User: The target is a polymerase nucleotidyl transferase domain-containing protein from Bacteroidota.

Target sequence: MIDLIKNNTEALASICVEHYVKSLHLFGSAAKGDFNPKKSDLDFVVEFNDAIDPIDYADNFFSLLDALKQLFQKEVDLLSFRALRNQVIISEFNNTKVQLYAA

Starting minibinder: SEEVERRVREVFDEMEGKPLIDLAKALEDLLSTAESEDEGREMYRAAVEQIEARAKGPEQYSERMGALMQAFADAAQKSELRQARAIVKQ

Co-folded model of the target and the binder:
């Protein structure tokens, strides 16, 4: 796990609480240690708390995405756990995932 | 914007009387066309307003809101995958 993630554990937890996150996982190259800080994006899968108000879902998703970009000063790909259907992505996620937050 | 509101209204008009799965797919396709986060937020809010205006009771409201939320999640995932593939090919 890269030092960038480790140095931001408390801030990440606060962001997750604020955005109704049940769990947040890092996966892909950053999770495997292949990460080049100058070139690689950060890939996350988020699972939201079931109590999230559907009216607020889009605003909450984009706000979380922006908060992660600001926290890590990197491009971020944010996928919703509920939308994972691609078997190549699911396999990579399950083989590399690192849990960063759980409610 | 009036154009976003019209596009969303047209989807709900076209899907009137059709199964929930058809509405969900139409919403996913529409949301996938958003050119910015702001447009995506606008489309979602307009869809919420259409559901509120048309729903015939709390069960239909809840089902349609759930379908909207899922359509957004699916559309957002497609956008991220498309962007990642474009970067790799360059």
């Amino acid at each position: 796990m890269i030092d960038l993630i480790k140095n931001n554990t408390e801030a990440l937890a606060s962001i997750c609480v604020e955005h109704y996150v049940k769990s947040l996982h890092l996966f892909g190259s950053a999770a495997k240690g292949d990460f080049n800080p100058k070139k690689s994006d950060l890939d996350f899968v988020v699972e939201f708390n079931d109590a999230i108000d559907p009216i607020d879902y889009a605003d909450n998703f984009f706000s979380l995405l922006d908060a992660l970009k600001q926290l890590f000063q990197k491009e971020v790909d944010l996928l919703s756990f509920r939308a994972l259907r691609n078997q190549v992505i699911i396999s990579e996620f399950n083989n590399t995932k690192v849990q960063l937050y759980a409610a | 914007s009036e154009e976003v509101e019209r596009r969303v209204r047209e989807v709900f008009d076209e899907m009137e009387g059709k199964p929930l799965i058809d509405l969900a797919k139409a919403l996913e396709d529409l949301l996938s066309t958003a050119e910015s986060e702001d447009e995506g937020r606008e489309m979602y809010r307009a869809a919420v307003e259409q559901i509120e205006a048309r729903a015939k009771g709390p069960e239909q409201y809840s089902e349609r809101m759930g379908a909207l939320m899922q359509a957004f999640a699916d559309a957002a995932q497609k956008s991220e995958l498309r962007q990642a593939r474009a970067i790799v090919k360059q």

Reply: Every structure and binding effect discussed here is a computed prediction, not a measurement.

User: The binder's D74, on helix 4, forms a salt bridge with the target's R85. What does D74N do?

Reply: It is predicted to be neutral, so the starting design remains the reference. The uncharged N74 gives up the bridge and only grazes the target's A83, which suggests that this ion pair contributes little.

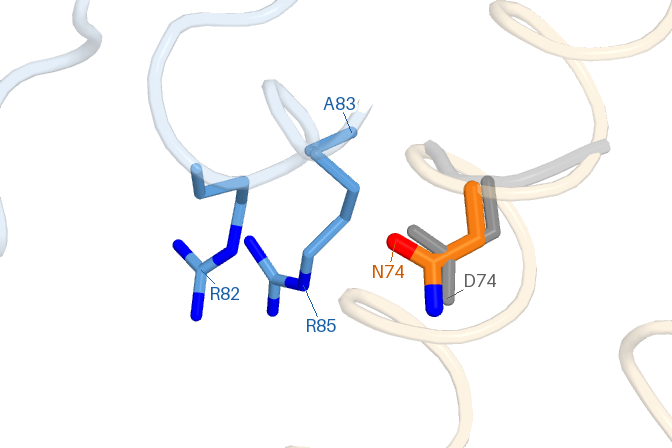
D74N near the target's R82, A83 and R85, with the old side chain gray, the new one orange and target residues blue. The close-ups each come from a single predicted structure, whose polar contacts are dashed; the description keeps to bonds found in a majority of the models.

User: E80, also on helix 4, lies against the target's D77, one acid beside another. How does E80R fare?

Reply: The modelled interface is about as good as before, and the reference stands. R80 makes salt bridges with the target's D43, D77 and E92 and touches L79, while the binder's A76 and Q77 lose contact with the target's F61 and L79, respectively. Those losses, or the cost of stripping water from charged groups, may cancel the gain.

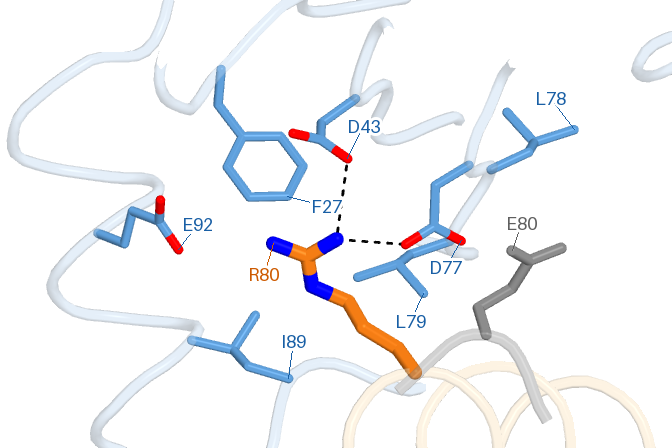
E80R with target residues including D43, D77, L79 and E92.

User: On helix 3, Y44 hydrogen-bonds to the backbone of the target's P54 and rests against P54, I55 and A58. What about Y44I?

Reply: It is predicted to impair binding severely and is dropped. I44 still meets P54 and I55, but the hydrogen bond and the A58 contact disappear, and nearby helix 4 contacts rearrange. A short, branched side chain probably cannot replace both the ring's reach and its hydroxyl.

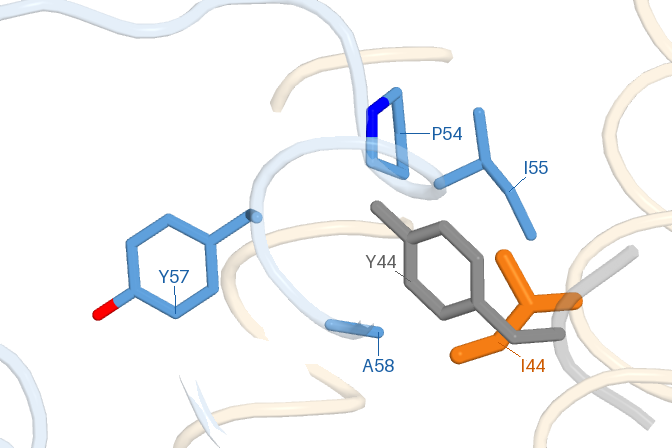
Y44I beside the target's P54, I55, Y57 and A58.

User: F72, on helix 4, sits among the target's Y57, A58, F61 and F62. What happens with F72Y?

Reply: The modelled interface deteriorates sharply, so F72 stays. Y72 keeps three of those neighbors but loses F62, and new contacts from the binder's A73 and Q77 do not make up for it. The likely trouble is a polar hydroxyl pushed into a snug hydrophobic site with no evident hydrogen-bond partner.

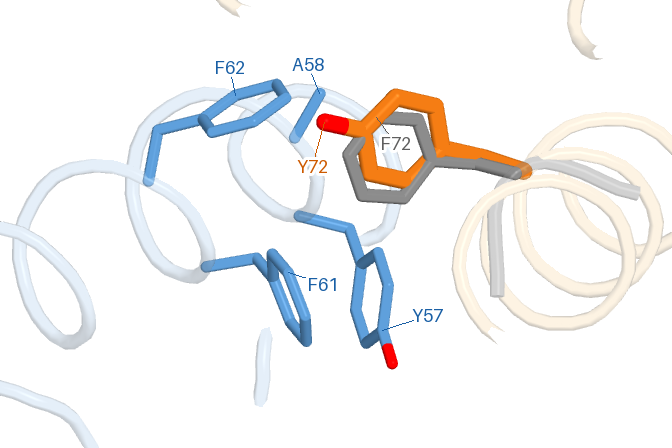
F72Y among the target's Y57, A58, F61 and F62.

User: Back to E80, next to the target's acidic D77. What does E80Y give?

Reply: This design is superior by the score and becomes the reference. Y80 lies against the target's D77, L79 and I89. The binder's Q77 trades L79 for I89 and its L81 gains the target's N86, though its A76 slips off F61. Arginine also removed the like-charge pairing without helping, so the benefit probably comes from the ring covering nonpolar surface.

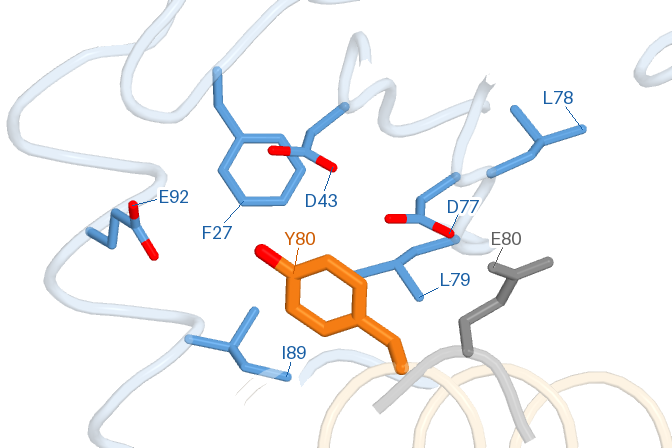
E80Y with target residues including D77, L79 and I89.

User: In this reference, E37 on helix 3 touches the target's F62, sits near its acidic D66 and forms a salt bridge with its K69. How does E37R compare?

Reply: It is less likely to bind, by the model, and is not kept. R37 touches F62 and L65 and bridges to D66, but now faces a like charge in K69. One attraction and one repulsion have simply been exchanged, so the contacts do not clearly explain the decline.

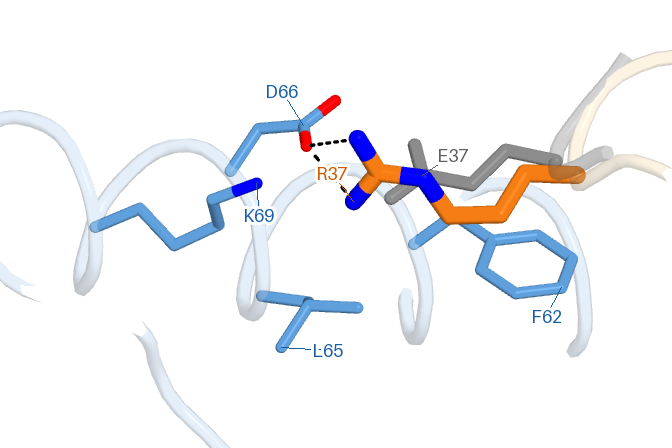
E37R near the target's F62, L65, D66 and K69.

User: E14, on helix 1, has no lasting contact with the target. What is the effect of E14A?

Reply: The prediction is essentially unchanged, as is the reference. A14 makes no contact either, and alanine generally suits a helix, so there is probably little to disturb.

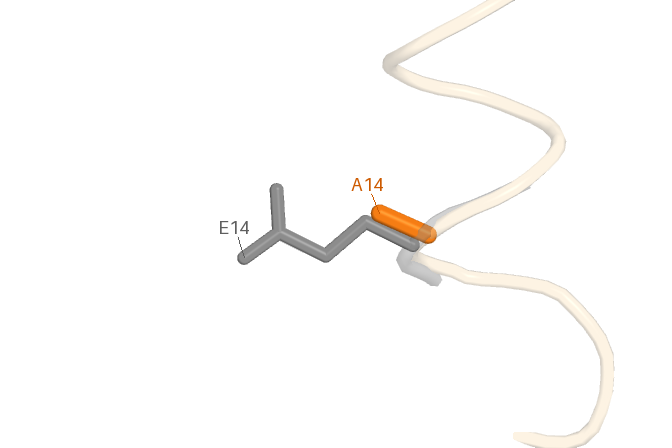
E14A, with no target residue close enough to be drawn.

User: The binder's Y61, on helix 4, just brushes the target's I55. And Y61K?

Reply: The mutation is predicted to be neutral and is not carried forward. K61 has no persistent contact with the target, so the ring's glancing touch seems dispensable.

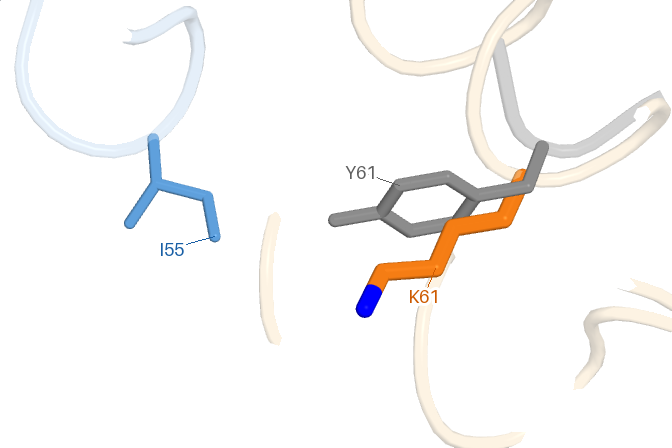
Y61K near the target's I55.

User: R41, on helix 3, lies along the target's D59 and F62 and forms a salt bridge with D59. What comes of R41Y?

Reply: The design is far inferior by the score, and R41 is retained. Y41 touches A58, D59 and F62 and hydrogen-bonds to D59, while the binder's R45 gains a hydrogen bond to the backbone of the target's I55. These additions apparently cannot replace a positive charge paired with D59, and the rigid ring may also fit poorly.

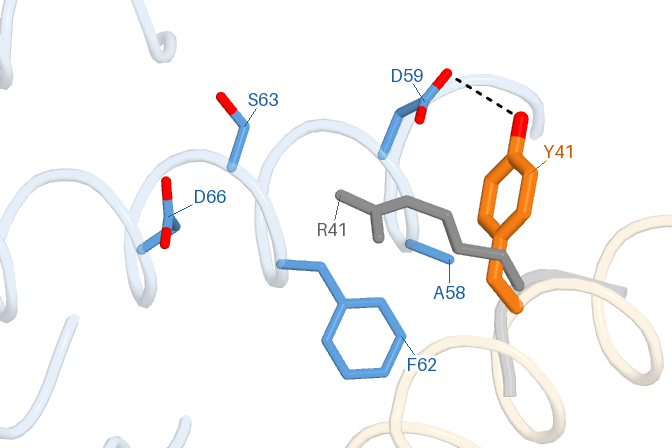
R41Y with target residues including A58, D59 and F62.

User: In the current reference, Y44 bonds to the target's P54 backbone and contacts A58. How about Y44M?

Reply: It is predicted to be deleterious and is set aside. The binder shifts its pose, and M44 touches the target's F62 instead. The binder's R41 loses its bridge to D59, its E37 leaves F62, and its Q70 moves its hydrogen bond from the target's R82 backbone to that of A83. This suggests that the tyrosine helps hold the whole binder in register.

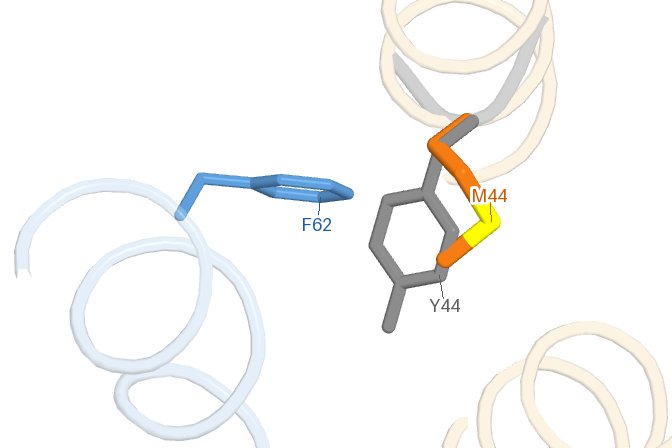
Y44M near the target's F62, with the old binder laid onto the new pose.

User: What if R41, with its bridge to the target's D59 and its contact with F62, is changed by R41M?

Reply: The modelled interface deteriorates, so the reference holds. M41 lies against A58, D59 and F62, and the binder's A76 regains the target's F61, but the salt bridge is gone. Methionine is long and flexible like arginine, which points to the charged tip as the missing ingredient.

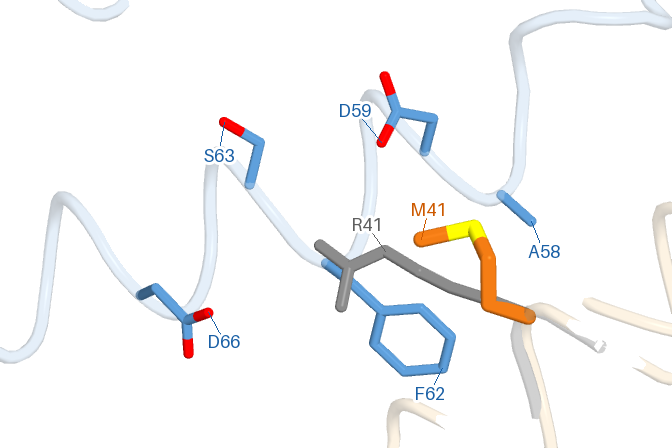
R41M with target residues including A58, D59 and F62.

User: And Y44L, replacing the tyrosine that meets the target's P54 and A58?

Reply: By the model, this design is much less likely to bind, and it is discarded. No reliable bound arrangement emerges, so there are no new contacts to interpret. Isoleucine, methionine and leucine all fall short, implying that hydrophobicity alone is not enough, though they do not separate the ring's role from the hydroxyl's.

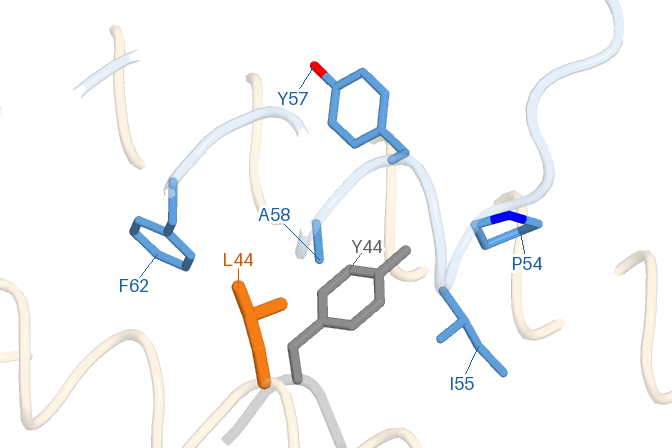
Y44L with the target's P54, I55, Y57, A58 and F62.

User: A76, on helix 4, only skims the target's F61, L78 and L79. What does A76I do?

Reply: It is predicted to be beneficial and joins E80Y in the new reference. I76 settles against the target's F61 and F62. The larger nonpolar side chain likely fills space that alanine leaves empty, extending the hydrophobic patch one helical turn from the binder's F72.

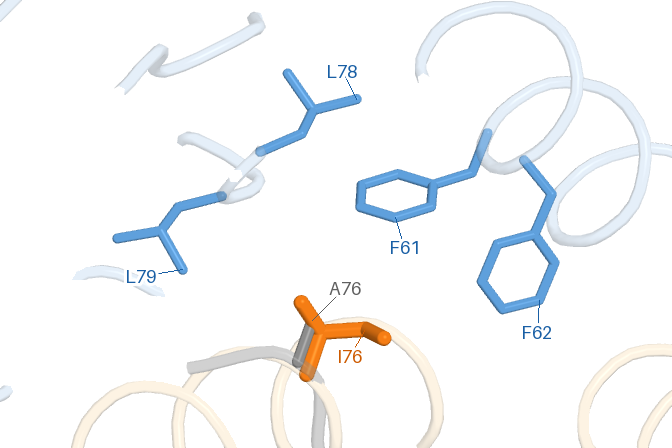
A76I near the target's F61, F62, L78 and L79.

User: E37 still touches the target's F62, between the like-charged D66 and its salt-bridge partner K69. How does E37K fare?

Reply: It is about level by the score, so E37 stays. K37 keeps F62, bridges to D66 and sits near the positive K69. Arginine made the same charge swap and fared worse, so charge alone is unlikely to explain that result. Its bulkier tip may matter, although the reference has also changed since then.

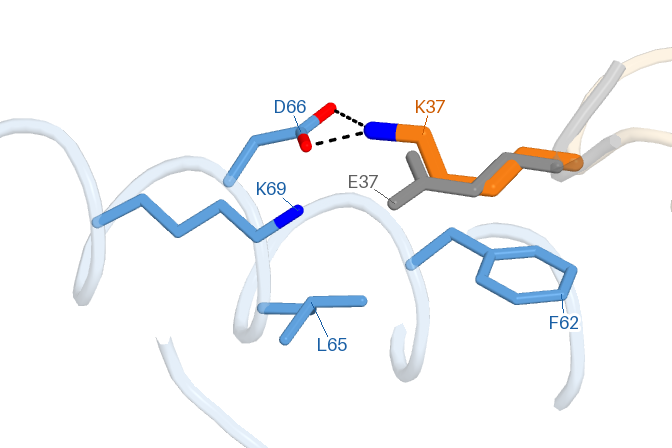
E37K near the target's F62, L65, D66 and K69.

User: I21, on helix 2, makes no stable contact with the target. What about I21E?

Reply: It is predicted to leave binding much as it is, and is not adopted. E21 also stays clear of the target, which probably explains why the added charge goes unnoticed.

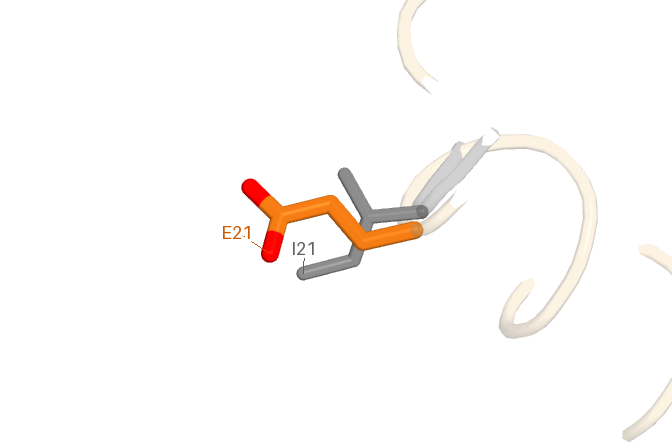
I21E, with no target residue near enough to be shown.

User: R41 continues to pair with the target's D59 and lean on F62. What happens with R41W?

Reply: It is predicted to be strongly deleterious, and the reference is unchanged. W41 contacts A58, D59 and F62 and hydrogen-bonds to D59, but the binder's I76 loses F62. Every uncharged replacement tried here falls short, the aromatic ones most, which suggests that the site needs the charge and tolerates bulky rings poorly.

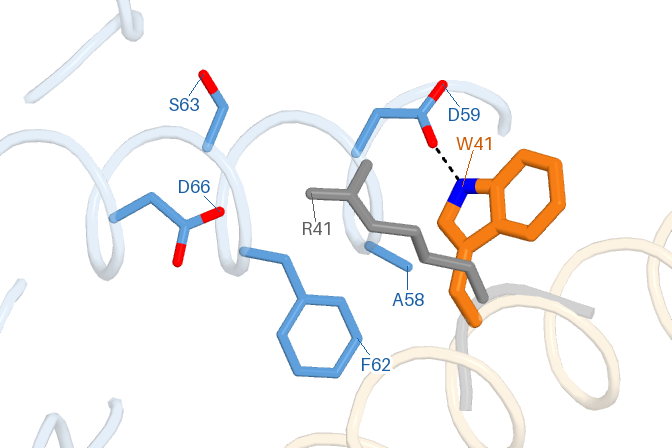
R41W with target residues including A58, D59 and F62.

User: The binder's M69, on helix 4, rests on the target's P54 and Y57. What does M69Q change?

Reply: The modelled interface neither improves nor deteriorates appreciably, and M69 is kept. Q69 preserves both contacts and also reaches the target's R82. A side chain of similar length seems to serve here even with a polar end.

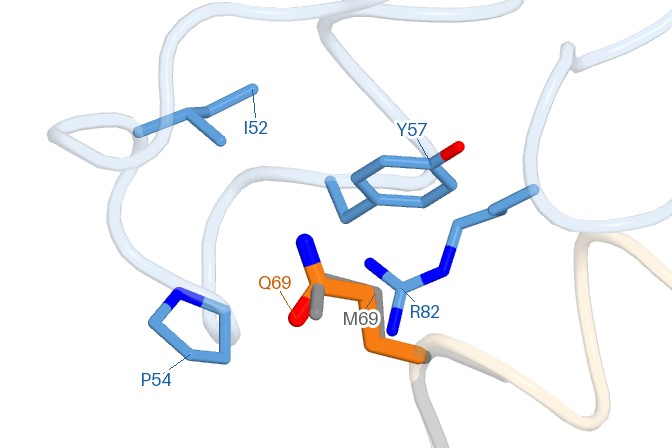
M69Q near the target's I52, P54, Y57 and R82.

User: What of E37V, replacing the glutamate that meets the target's F62, D66 and K69?

Reply: It is predicted to be neutral, leaving the reference in place. V37 keeps only the F62 contact. Losing the attraction to K69 and the repulsion from D66 together may roughly balance out.

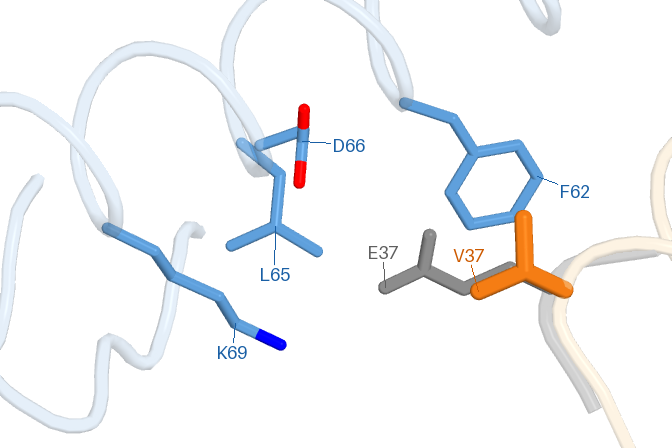
E37V near the target's F62, L65, D66 and K69.

User: Which design is best overall, and what does this target want from a binder?

Reply: The best is A76I/E80Y, which has a confidently modelled interface and is predicted to bind far better than the start.

Final sequence: SEEVERRVREVFDEMEGKPLIDLAKALEDLLSTAESEDEGREMYRAAVEQIEARAKGPEQYSERMGALMQAFADAIQKSYLRQARAIVKQ

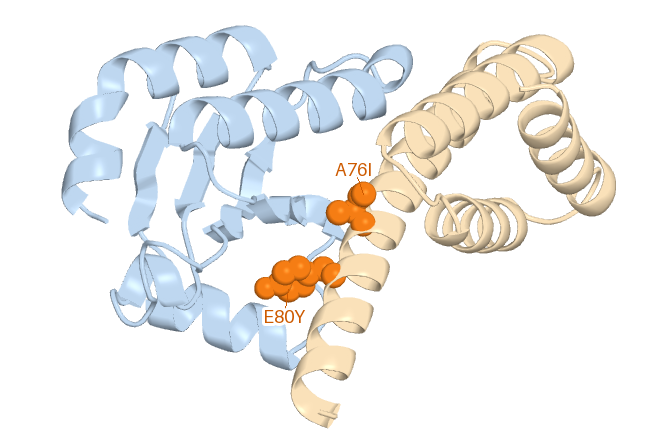
The final complex, with the target pale blue, the binder pale orange and the side chains that differ from the start as orange spheres.

The predictions favor a hydrophobic core on binder helices 3 and 4, with a few well-placed polar anchors. Position 44 prefers tyrosine, bonded to the target's P54 backbone, and position 41 prefers arginine, paired with the target's D59. Phenylalanine at 72 and isoleucine at 76 cover the target's F61 and F62, while tyrosine at 80 reaches its L79 and I89. The binder's R45, V48, M65, Q70, A73, Q77 and L81 also make contact but are untested.

Binder positions 14, 21, 61, 69 and 74 tolerate the substitutions tried, and 37 accepts lysine or valine. The predictions argue against aliphatic residues at 44, uncharged and especially aromatic ones at 41, a hydroxyl on the ring at 72, and arginine at 37. They favor fitting side chains to the target's nonpolar patches over simply adding salt bridges.